# Fitting an antibody Fv to a Synechococcus acyl carrier protein

The starting design was an antibody Fv modelled against a helical, strongly acidic face of acyl carrier protein from Synechococcus sp. None of these binders was made or assayed, so every structure and binding effect here is a computed prediction.

Target sequence: MSQEILEKVRSIVAEQLSVDAAEVKPESNFQNDLGADSLDTVELVMALEEAFDIEIPDEAAEGIATVGDAVSYIQEKKG

Starting heavy chain (HC) and light chain (LC): VH: EVQLVESGGGLVKPGGSLKLSCTASGFTFSSYSMSWVRQTPEKRLEWVAFIKFDDSEKYYPDTVKGRFTISRDNAENTLYLQMSSLKSEDTAIYYCARNLLPLPRYWGLGTTLTVSS VL: DIQMTQSPSSLSASLGGRVTITCKASQDIGRRVAWYQHKPGKGPRLLIHYASRLRPGIPSRFSGSGSGRDYSFSISNLEPEDVATYYCLQYDSGLSFGAGTKLELK

In silico complex, binder last:
Amino acid sequence: MSQEILEKVRSIVAEQLSVDAAEVKPESNFQNDLGADSLDTVELVMALEEAFDIEIPDEAAEGIATVGDAVSYIQEKKG
Amino acid sequence: EVQLVESGGGLVKPGGSLKLSCTASGFTFSSYSMSWVRQTPEKRLEWVAFIKFDDSEKYYPDTVKGRFTISRDNAENTLYLQMSSLKSEDTAIYYCARNLLPLPRYWGLGTTLTVSS
Amino acid sequence: DIQMTQSPSSLSASLGGRVTITCKASQDIGRRVAWYQHKPGKGPRLLIHYASRLRPGIPSRFSGSGSGRDYSFSISNLEPEDVATYYCLQYDSGLSFGAGTKLELK
């Protein structure tokens, strides 16, 4: 897992969901652990697309439930 | 390049039916949710239908619920809008859109429906 | 149903100038506002989401701001290609568009 990608994702998630970055861990679930609703998840996906210059289809976004899922997807797309 | 091409518009009498099609290319169609949005002669934009990427969820505003049915054929990369019990208020340019969940992100050029006696 | 009151309905401005369009929601929508550009013969183009975030490839002379119920969209350094109709869209509960603002150049 890229530490650089993880730290950037943690920063984005903390800002988007208004949580302390220390609470944002790879195993953290956006909805269950970090309090995201479905619209928060939409905005988070868009923020990740923009920050990493990648495209996250709706199907892929549905499979991104944890911070680690997001990092893995981004790492796979960035190569 | 994302391309969305609508077709099937025309002139229909009140009470009639028409099916619109939208052919998608330049992206993996089956991975994206889709919408229909219409522009009235007064230039207002109105959302009229949504379908999830896997066909599992469909949503409509009350103005068209029960009269319009959205569907998709992921094998043919085609989105459909079946319209029935058409009213003069349904006259509009109908756009197919690829969503980022609820947001219409990429839009086609539109196809025109005119409902008049 | 959330109503979006967009104003003005039309405006005319000079090249190189600045214009501002506003949308007021009937309730707090948590910055869930998008702005679209629509030119005749083309599909609408998404410019801004979440009140202030520009989509990739959209020039920085476009901007958005606001919170709660009150949102603004501005274009600075107006260019001929900016002639279009602009719409706000709320996506907090359902989808509701503003009535649109037709921008013309003097």

Numbering is sequential along each chain, and residues without a chain label are the target's.

HC CDR-H1 lay along P57, D58 and E59, with HC F53 packed beside it. In CDR-H3, HC L100 to L103 covered the hydrophobic V42 and M46, while the LC gathered around L39, E43 and E50. Salt bridges ringed the site, including HC K52 to E62, HC R98 to E55 and LC R55 to E50.

## Round 1

HC P102->R with LC Y91->R was computed to be favorable, and the pair entered the parent sequence. LC R91 turned the tyrosine's hydrogen bond to E43 into a salt bridge, packed on V42 and hydrogen-bonded to the L39 backbone. HC R102 gave up the proline's V42 contact and found no steady partner. Added positive charge plausibly suited this acidic face, though neither mutation was tried alone.

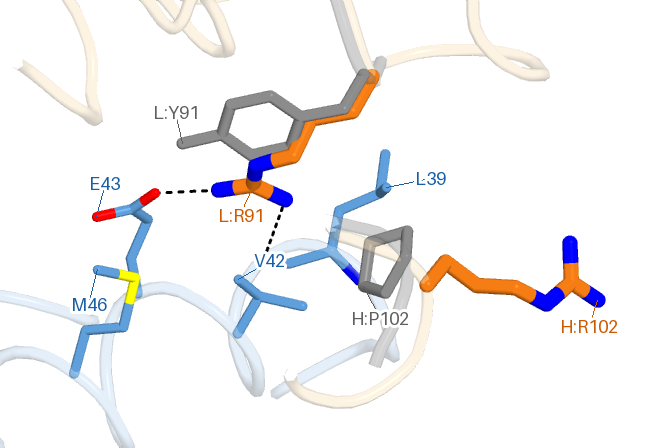
LC Y91->R and HC P102->R near L39, V42, E43 and M46, with old side chains gray, new ones orange and target residues blue. In every panel, a dashed line is a polar contact in that particular model; the description keeps to bonds found in a majority of the models.

## Round 2

HC F53->M and L101->I sharply reduced predicted binding. Methionine reached D58 and E59 but missed E62, which the ring had covered. Isoleucine kept V42 and the backbone hydrogen bond to D58 but no longer packed on T41 or D58. Thinner packing at both sites may explain the loss.

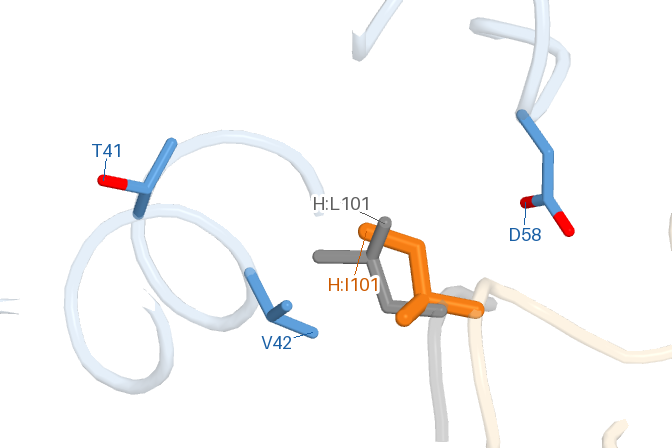
HC L101->I beside T41, V42 and D58.

## Round 3

HC Y106->F with LC D92->T was computed to be unfavorable. HC Y106 had only grazed E55, and phenylalanine made no lasting contact. LC position 92 brushed L39 before and after. These marginal contacts do not explain the result.

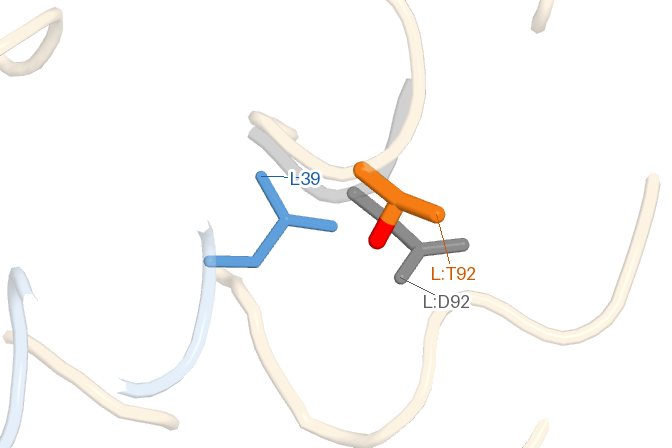
LC D92->T next to L39.

## Round 4

With HC S30->R and Y32->L plus LC Y50->I and R91->K, predicted binding fell steeply, and the Fv could not be placed reliably. In the parent sequence, HC S30 had skimmed E59, HC Y32 had hydrogen-bonded to E55, and both LC residues had engaged E43. Lysine preserved the charge at LC 91, but its own effect could not be separated out.

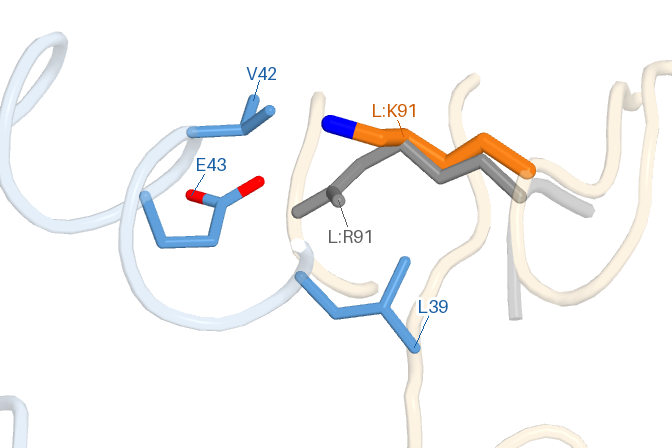
LC R91->K, laid onto the earlier design's pose, with L39, V42 and E43.

## Round 5

LC H49->L and L54->S were computed to be strongly unfavorable. The framework histidine had hydrogen-bonded to E43 and E50 while resting on M46. Leucine packed on E43 and M46 but had no polar group for the carboxylates, a likely cost. Serine lost a faint touch on E50, and the salt bridge from LC R91 to E43 also disappeared.

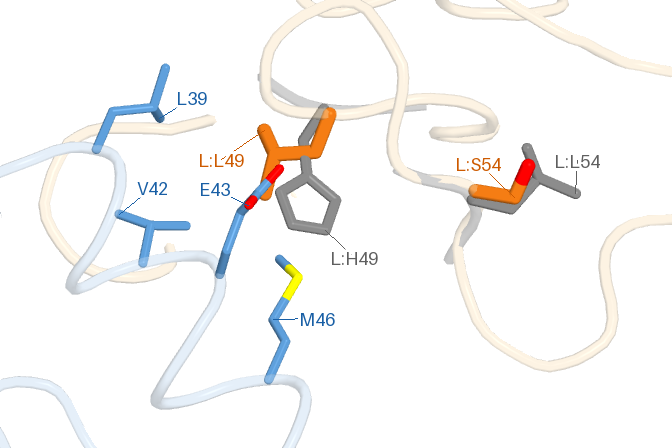
LC H49->L and L54->S near L39, V42, E43 and M46, with the old binder laid onto the new pose.

## Round 6

Predicted binding was greatly reduced by HC L100->Y with LC D92->I. Tyrosine kept the leucine's V45 and M46 contacts, added E49 and hydrogen-bonded to the V45 backbone, while isoleucine packed on L39. Elsewhere, HC L101 left T41 and LC R55 left M46. The bulkier residues may have disturbed their neighbors, but the contacts give no clear cause.

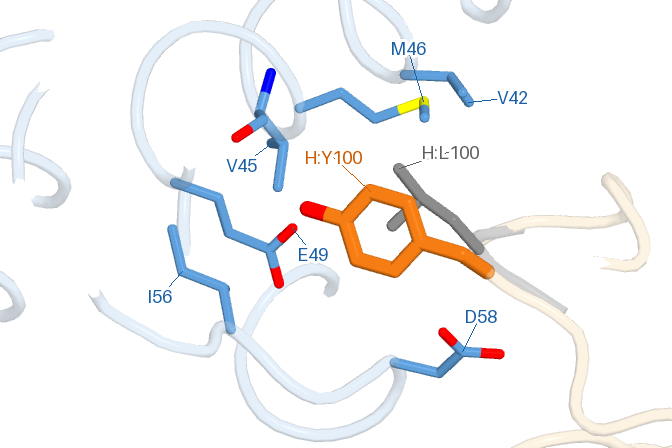
HC L100->Y among V42, V45, M46, E49, I56 and D58.

## Round 7

HC L101->F and LC R91->G reduced predicted binding. Phenylalanine retained T41, V42 and the backbone hydrogen bond to D58, trading D58 packing for A61. Glycine gave up the arginine's hold on V42 and E43 and scarcely reached L39. Having no side chain against E43 seems the likelier cost.

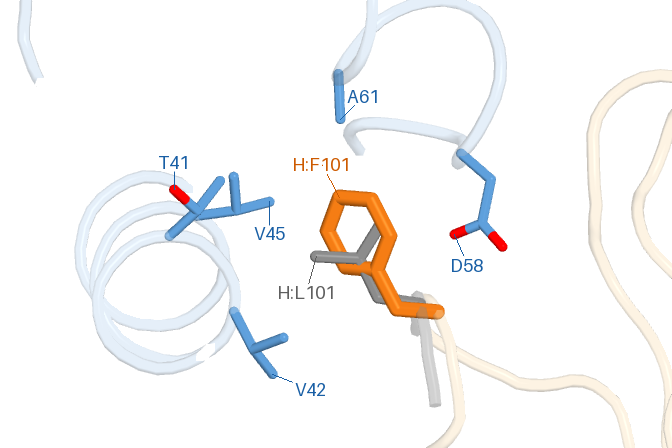
HC L101->F with T41, V42, V45, D58 and A61.

## Round 8

The combination of HC S31->G, Y32->F and L101->V with LC H49->F was computed to be highly unfavorable. Glycine kept the backbone pairing but lost the serine's hydrogen bond to E59, and valine touched only V42. Both phenylalanines packed, yet HC F32 could not hydrogen-bond to E55, nor LC F49 to E43 and E50. As in round 5, nonpolar packing seemed a poor substitute for donors facing carboxylates.

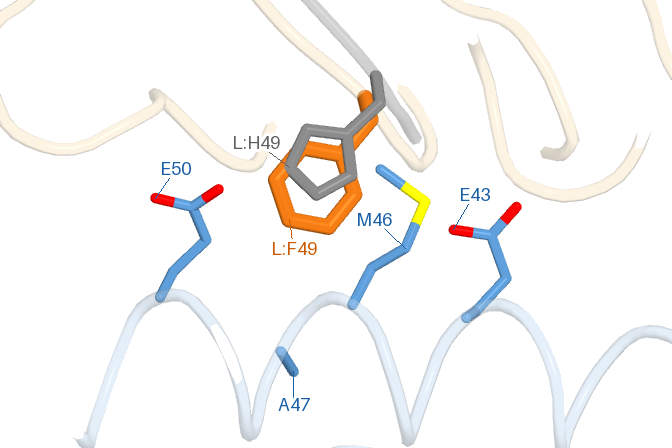
LC H49->F with E43, M46, A47 and E50.

## Round 9

HC S33->A and L101->I, together with LC Y50->H and R55->G, lowered predicted binding substantially. Alanine lost the hydroxyl's hydrogen bond to D58, and isoleucine again failed to pack there. LC H50 still lay against E43, but glycine removed the salt bridge to E50 and the packing on M46. Weaker holds on D58 and E50 could both have contributed.

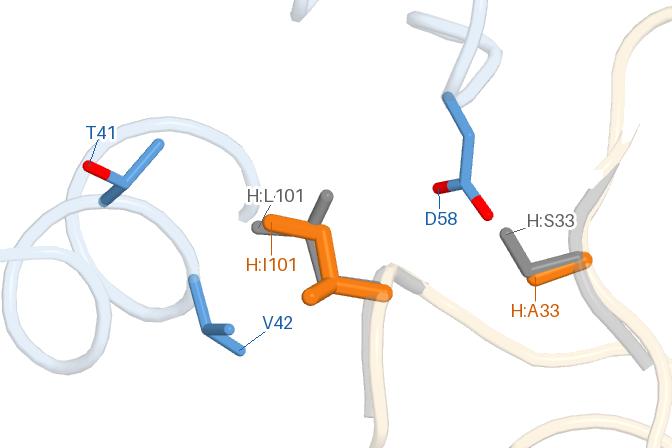
HC L101->I and S33->A near T41, V42 and D58.

## Round 10

HC R98->I, L100->T and L103->I with LC P56->N were computed to be very unfavorable. The arginine's salt bridge to E55 vanished, and the residues at HC 100 and 103, which had packed on the V42, V45 and M46 patch, now only skimmed the target. LC N56 added a hydrogen bond to the E50 backbone, apparently too little to offset a looser CDR-H3.

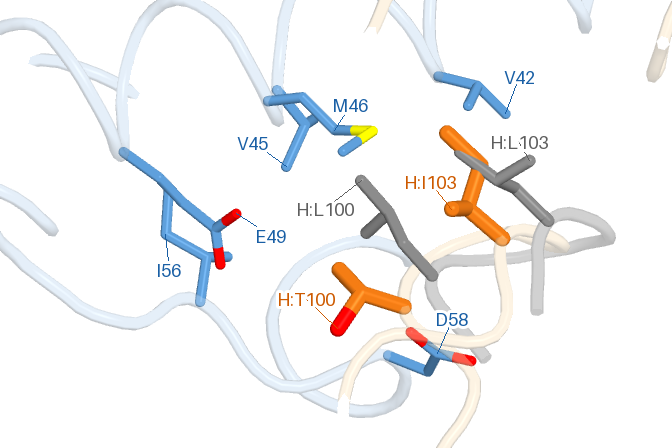
HC L100->T and L103->I with V42, V45, M46, E49, I56 and D58.

## Round 11

A large drop in predicted binding followed HC S31->H, Y32->E and L100->W with LC D92->A. Histidine packed on E59 in place of the serine's side-chain hydrogen bond. Glutamate lost E55 and, although it hydrogen-bonded to the D58 backbone, brought like charges together there, probably at a cost. Tryptophan held M46 but not V45, and alanine still merely brushed L39.

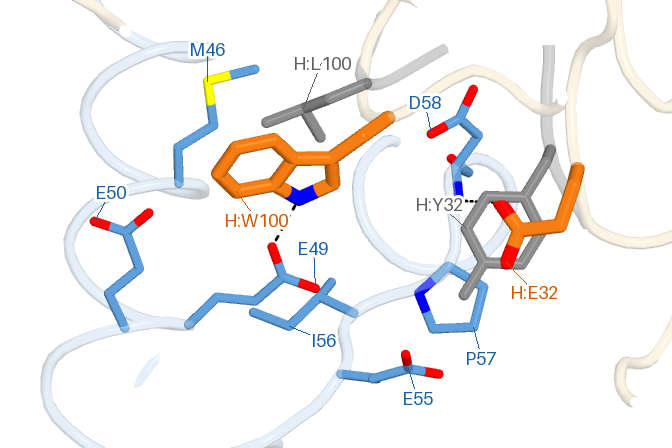
HC L100->W and Y32->E with M46, E49, E50 and E55 through D58.

## Round 12

HC S31->D with LC R91->Y was computed to be markedly unfavorable. Aspartate preserved the backbone pairing but put a negative charge beside E59, where serine had made a hydrogen bond. The restored LC tyrosine only grazed L39, V42 and E43, without the arginine's salt bridge. Repulsion and a slack grip on E43 were both plausible causes.

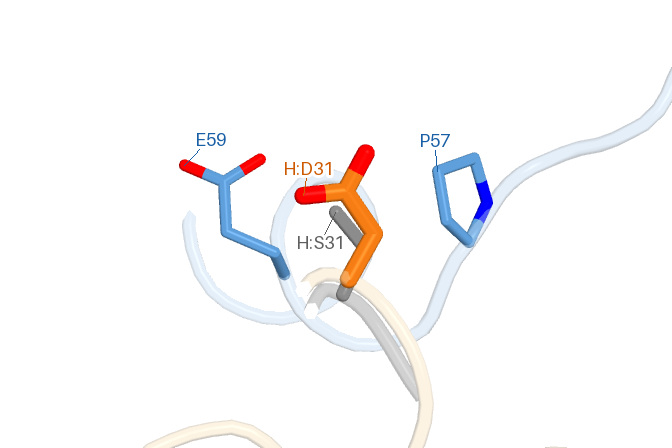
HC S31->D beside P57 and E59.

## Round 13

HC S33->H, F53->R and L100->E with LC Y50->N left predicted binding much reduced, with no dependable model of the complex. The original residues had engaged D58, E62, M46 and E43, among others. A carboxylate at HC 100 would seem ill suited to a hydrophobic patch bordered by acids, though that remains conjecture.

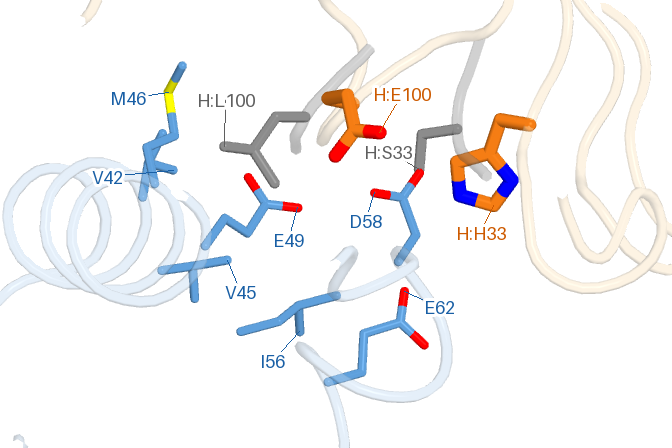
HC L100->E and S33->H with V42, V45, M46, E49, I56, D58 and E62.

## Round 14

HC L100->R plus LC R32->I, R53->K and R91->T was computed to be severely unfavorable, and the binding mode became uncertain. The LC arginines had bonded to D40, Q16 and E43, respectively. Removing charge opposite D40 and E43 while adding it over V45 and M46 may have mismatched both surfaces.

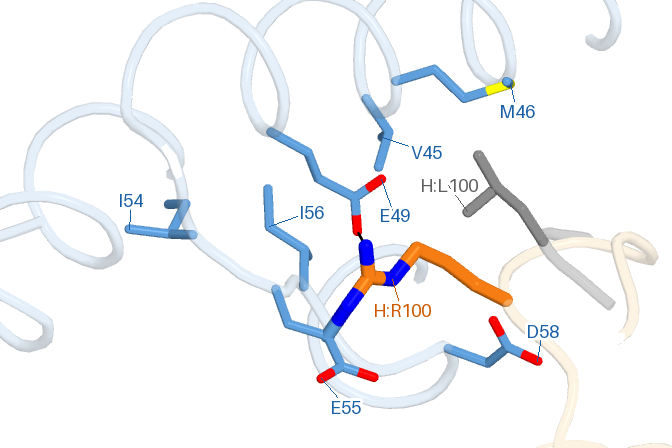
HC L100->R with V45, M46, E49, I54, E55, I56 and D58.

## Round 15

Predicted binding dropped far with HC F53->K and LC P56->H, and again no trustworthy complex emerged. HC F53 had packed on D58, E59 and E62, and LC P56 on E50. Lysine might look ideal among those acids, but methionine, arginine and lysine all belonged to poor variants, suggesting that the flat ring mattered more than charge.

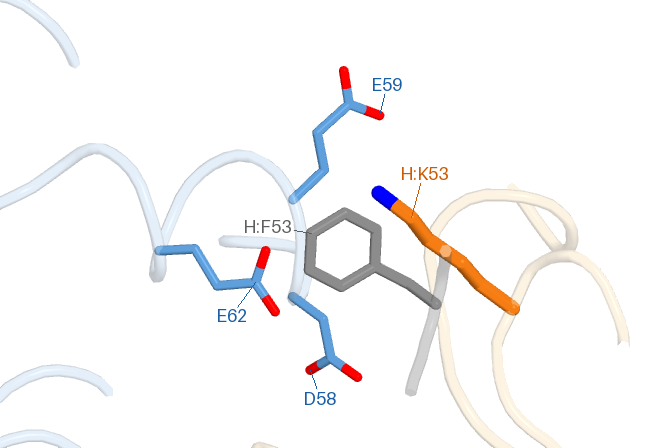
HC F53->K near D58, E59 and E62.

## Round 16

HC Y32->A with LC D92->N was computed to be deeply unfavorable. Alanine lost both the hydrogen bond to E55 and the packing on P57, and neighboring HC S33 lost its backbone hydrogen bond to D58. Asparagine, like aspartate, hardly met L39. The tyrosine was therefore the likelier loss, perhaps because it also braced CDR-H1.

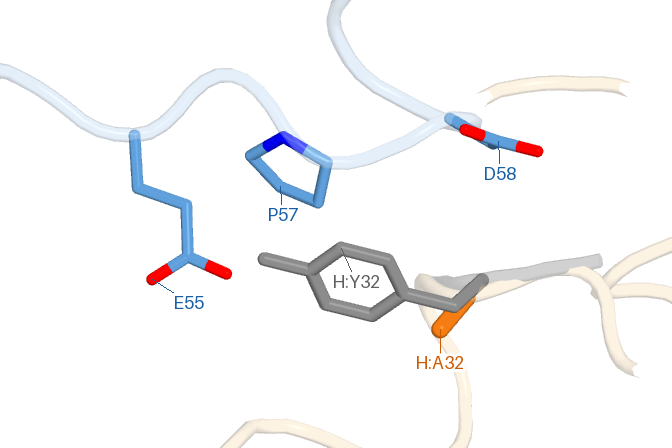
HC Y32->A with E55, P57 and D58.

## Round 17

HC S33->H and L101->H with LC R91->Y and D92->N improved predicted binding, and this variant became the parent sequence. HC H101 left T41 and V42 to pack on V45, M46 and E49, hydrogen-bonding to E49 and D58. An imidazole can both cover nonpolar surface and donate to carboxylates, which may suit this mixed site. HC R102 took over V42, although the salt bridge from HC R105 to E49 was lost.

HC H33 kept the backbone hydrogen bond to D58 and swapped the serine's side-chain bond for packing. LC Y91 now hydrogen-bonded to E43 in place of the arginine's salt bridge, and LC N92 stayed peripheral. All but HC L101->H had appeared in poorer variants, so context evidently mattered, and no single mutation can take the credit.

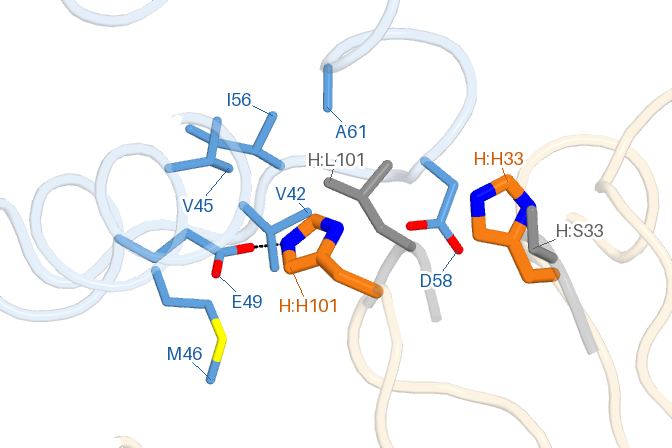
HC L101->H and S33->H with V42, V45, M46, E49, I56, D58 and A61.

## Round 18

HC D55->G with LC R32->Y was computed to be favorable and was carried forward. Tyrosine gave up the salt bridges to D37 and D40 but hydrogen-bonded to D40 and extended the packing from L39 to E43. HC R102 gained a hydrogen bond to S38. HC position 55 had no steady contact either way, though removing an acid may have eased longer-range repulsion. The two effects were not separated.

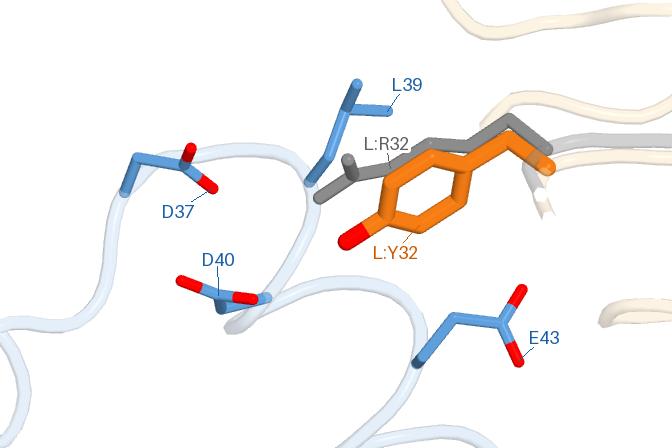
LC R32->Y with D37, L39, D40 and E43.

## The final design

The round 18 variant was the best overall, with a confidently modelled interface and predicted binding greatly improved over the start. It carried HC S33->H, D55->G, L101->H and P102->R, with LC R32->Y and D92->N. LC 91 had returned to tyrosine.

Final sequence: VH: EVQLVESGGGLVKPGGSLKLSCTASGFTFSSYHMSWVRQTPEKRLEWVAFIKFDGSEKYYPDTVKGRFTISRDNAENTLYLQMSSLKSEDTAIYYCARNLHRLPRYWGLGTTLTVSS VL: DIQMTQSPSSLSASLGGRVTITCKASQDIGRYVAWYQHKPGKGPRLLIHYASRLRPGIPSRFSGSGSGRDYSFSISNLEPEDVATYYCLQYNSGLSFGAGTKLELK

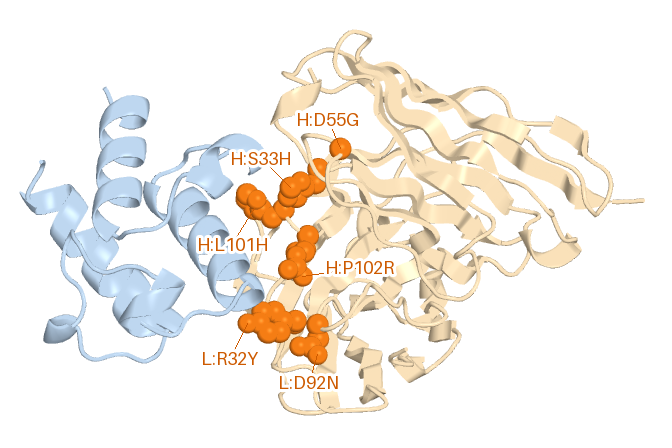
The whole final complex, with the target pale blue, the binder pale orange and side chains that differ from the start as orange spheres.

## What this target wants

Although mutations always came in groups, the predictions favored side chains that both pack and hydrogen-bond to carboxylates: HC Y32 at E55, HC H101 between E49 and D58, LC H49 between E43 and E50, LC Y32 at D40, and tyrosine or arginine at LC 91 against E43. The best model also kept a small donor at HC S31, rings at HC H33, HC F53 and LC Y50, and leucine at HC 100 over M46. HC R102 covered L39 and V42, while HC K52, HC R98, LC R53 and LC R55 supplied salt bridges.

The predictions disfavored acids at HC 31 or 32, nonpolar replacements for HC Y32 or LC H49, and every tested change to HC F53 or L100. Even on this acidic face, they favored positive charge only in particular places, and a well-packed polar ring could stand in for it.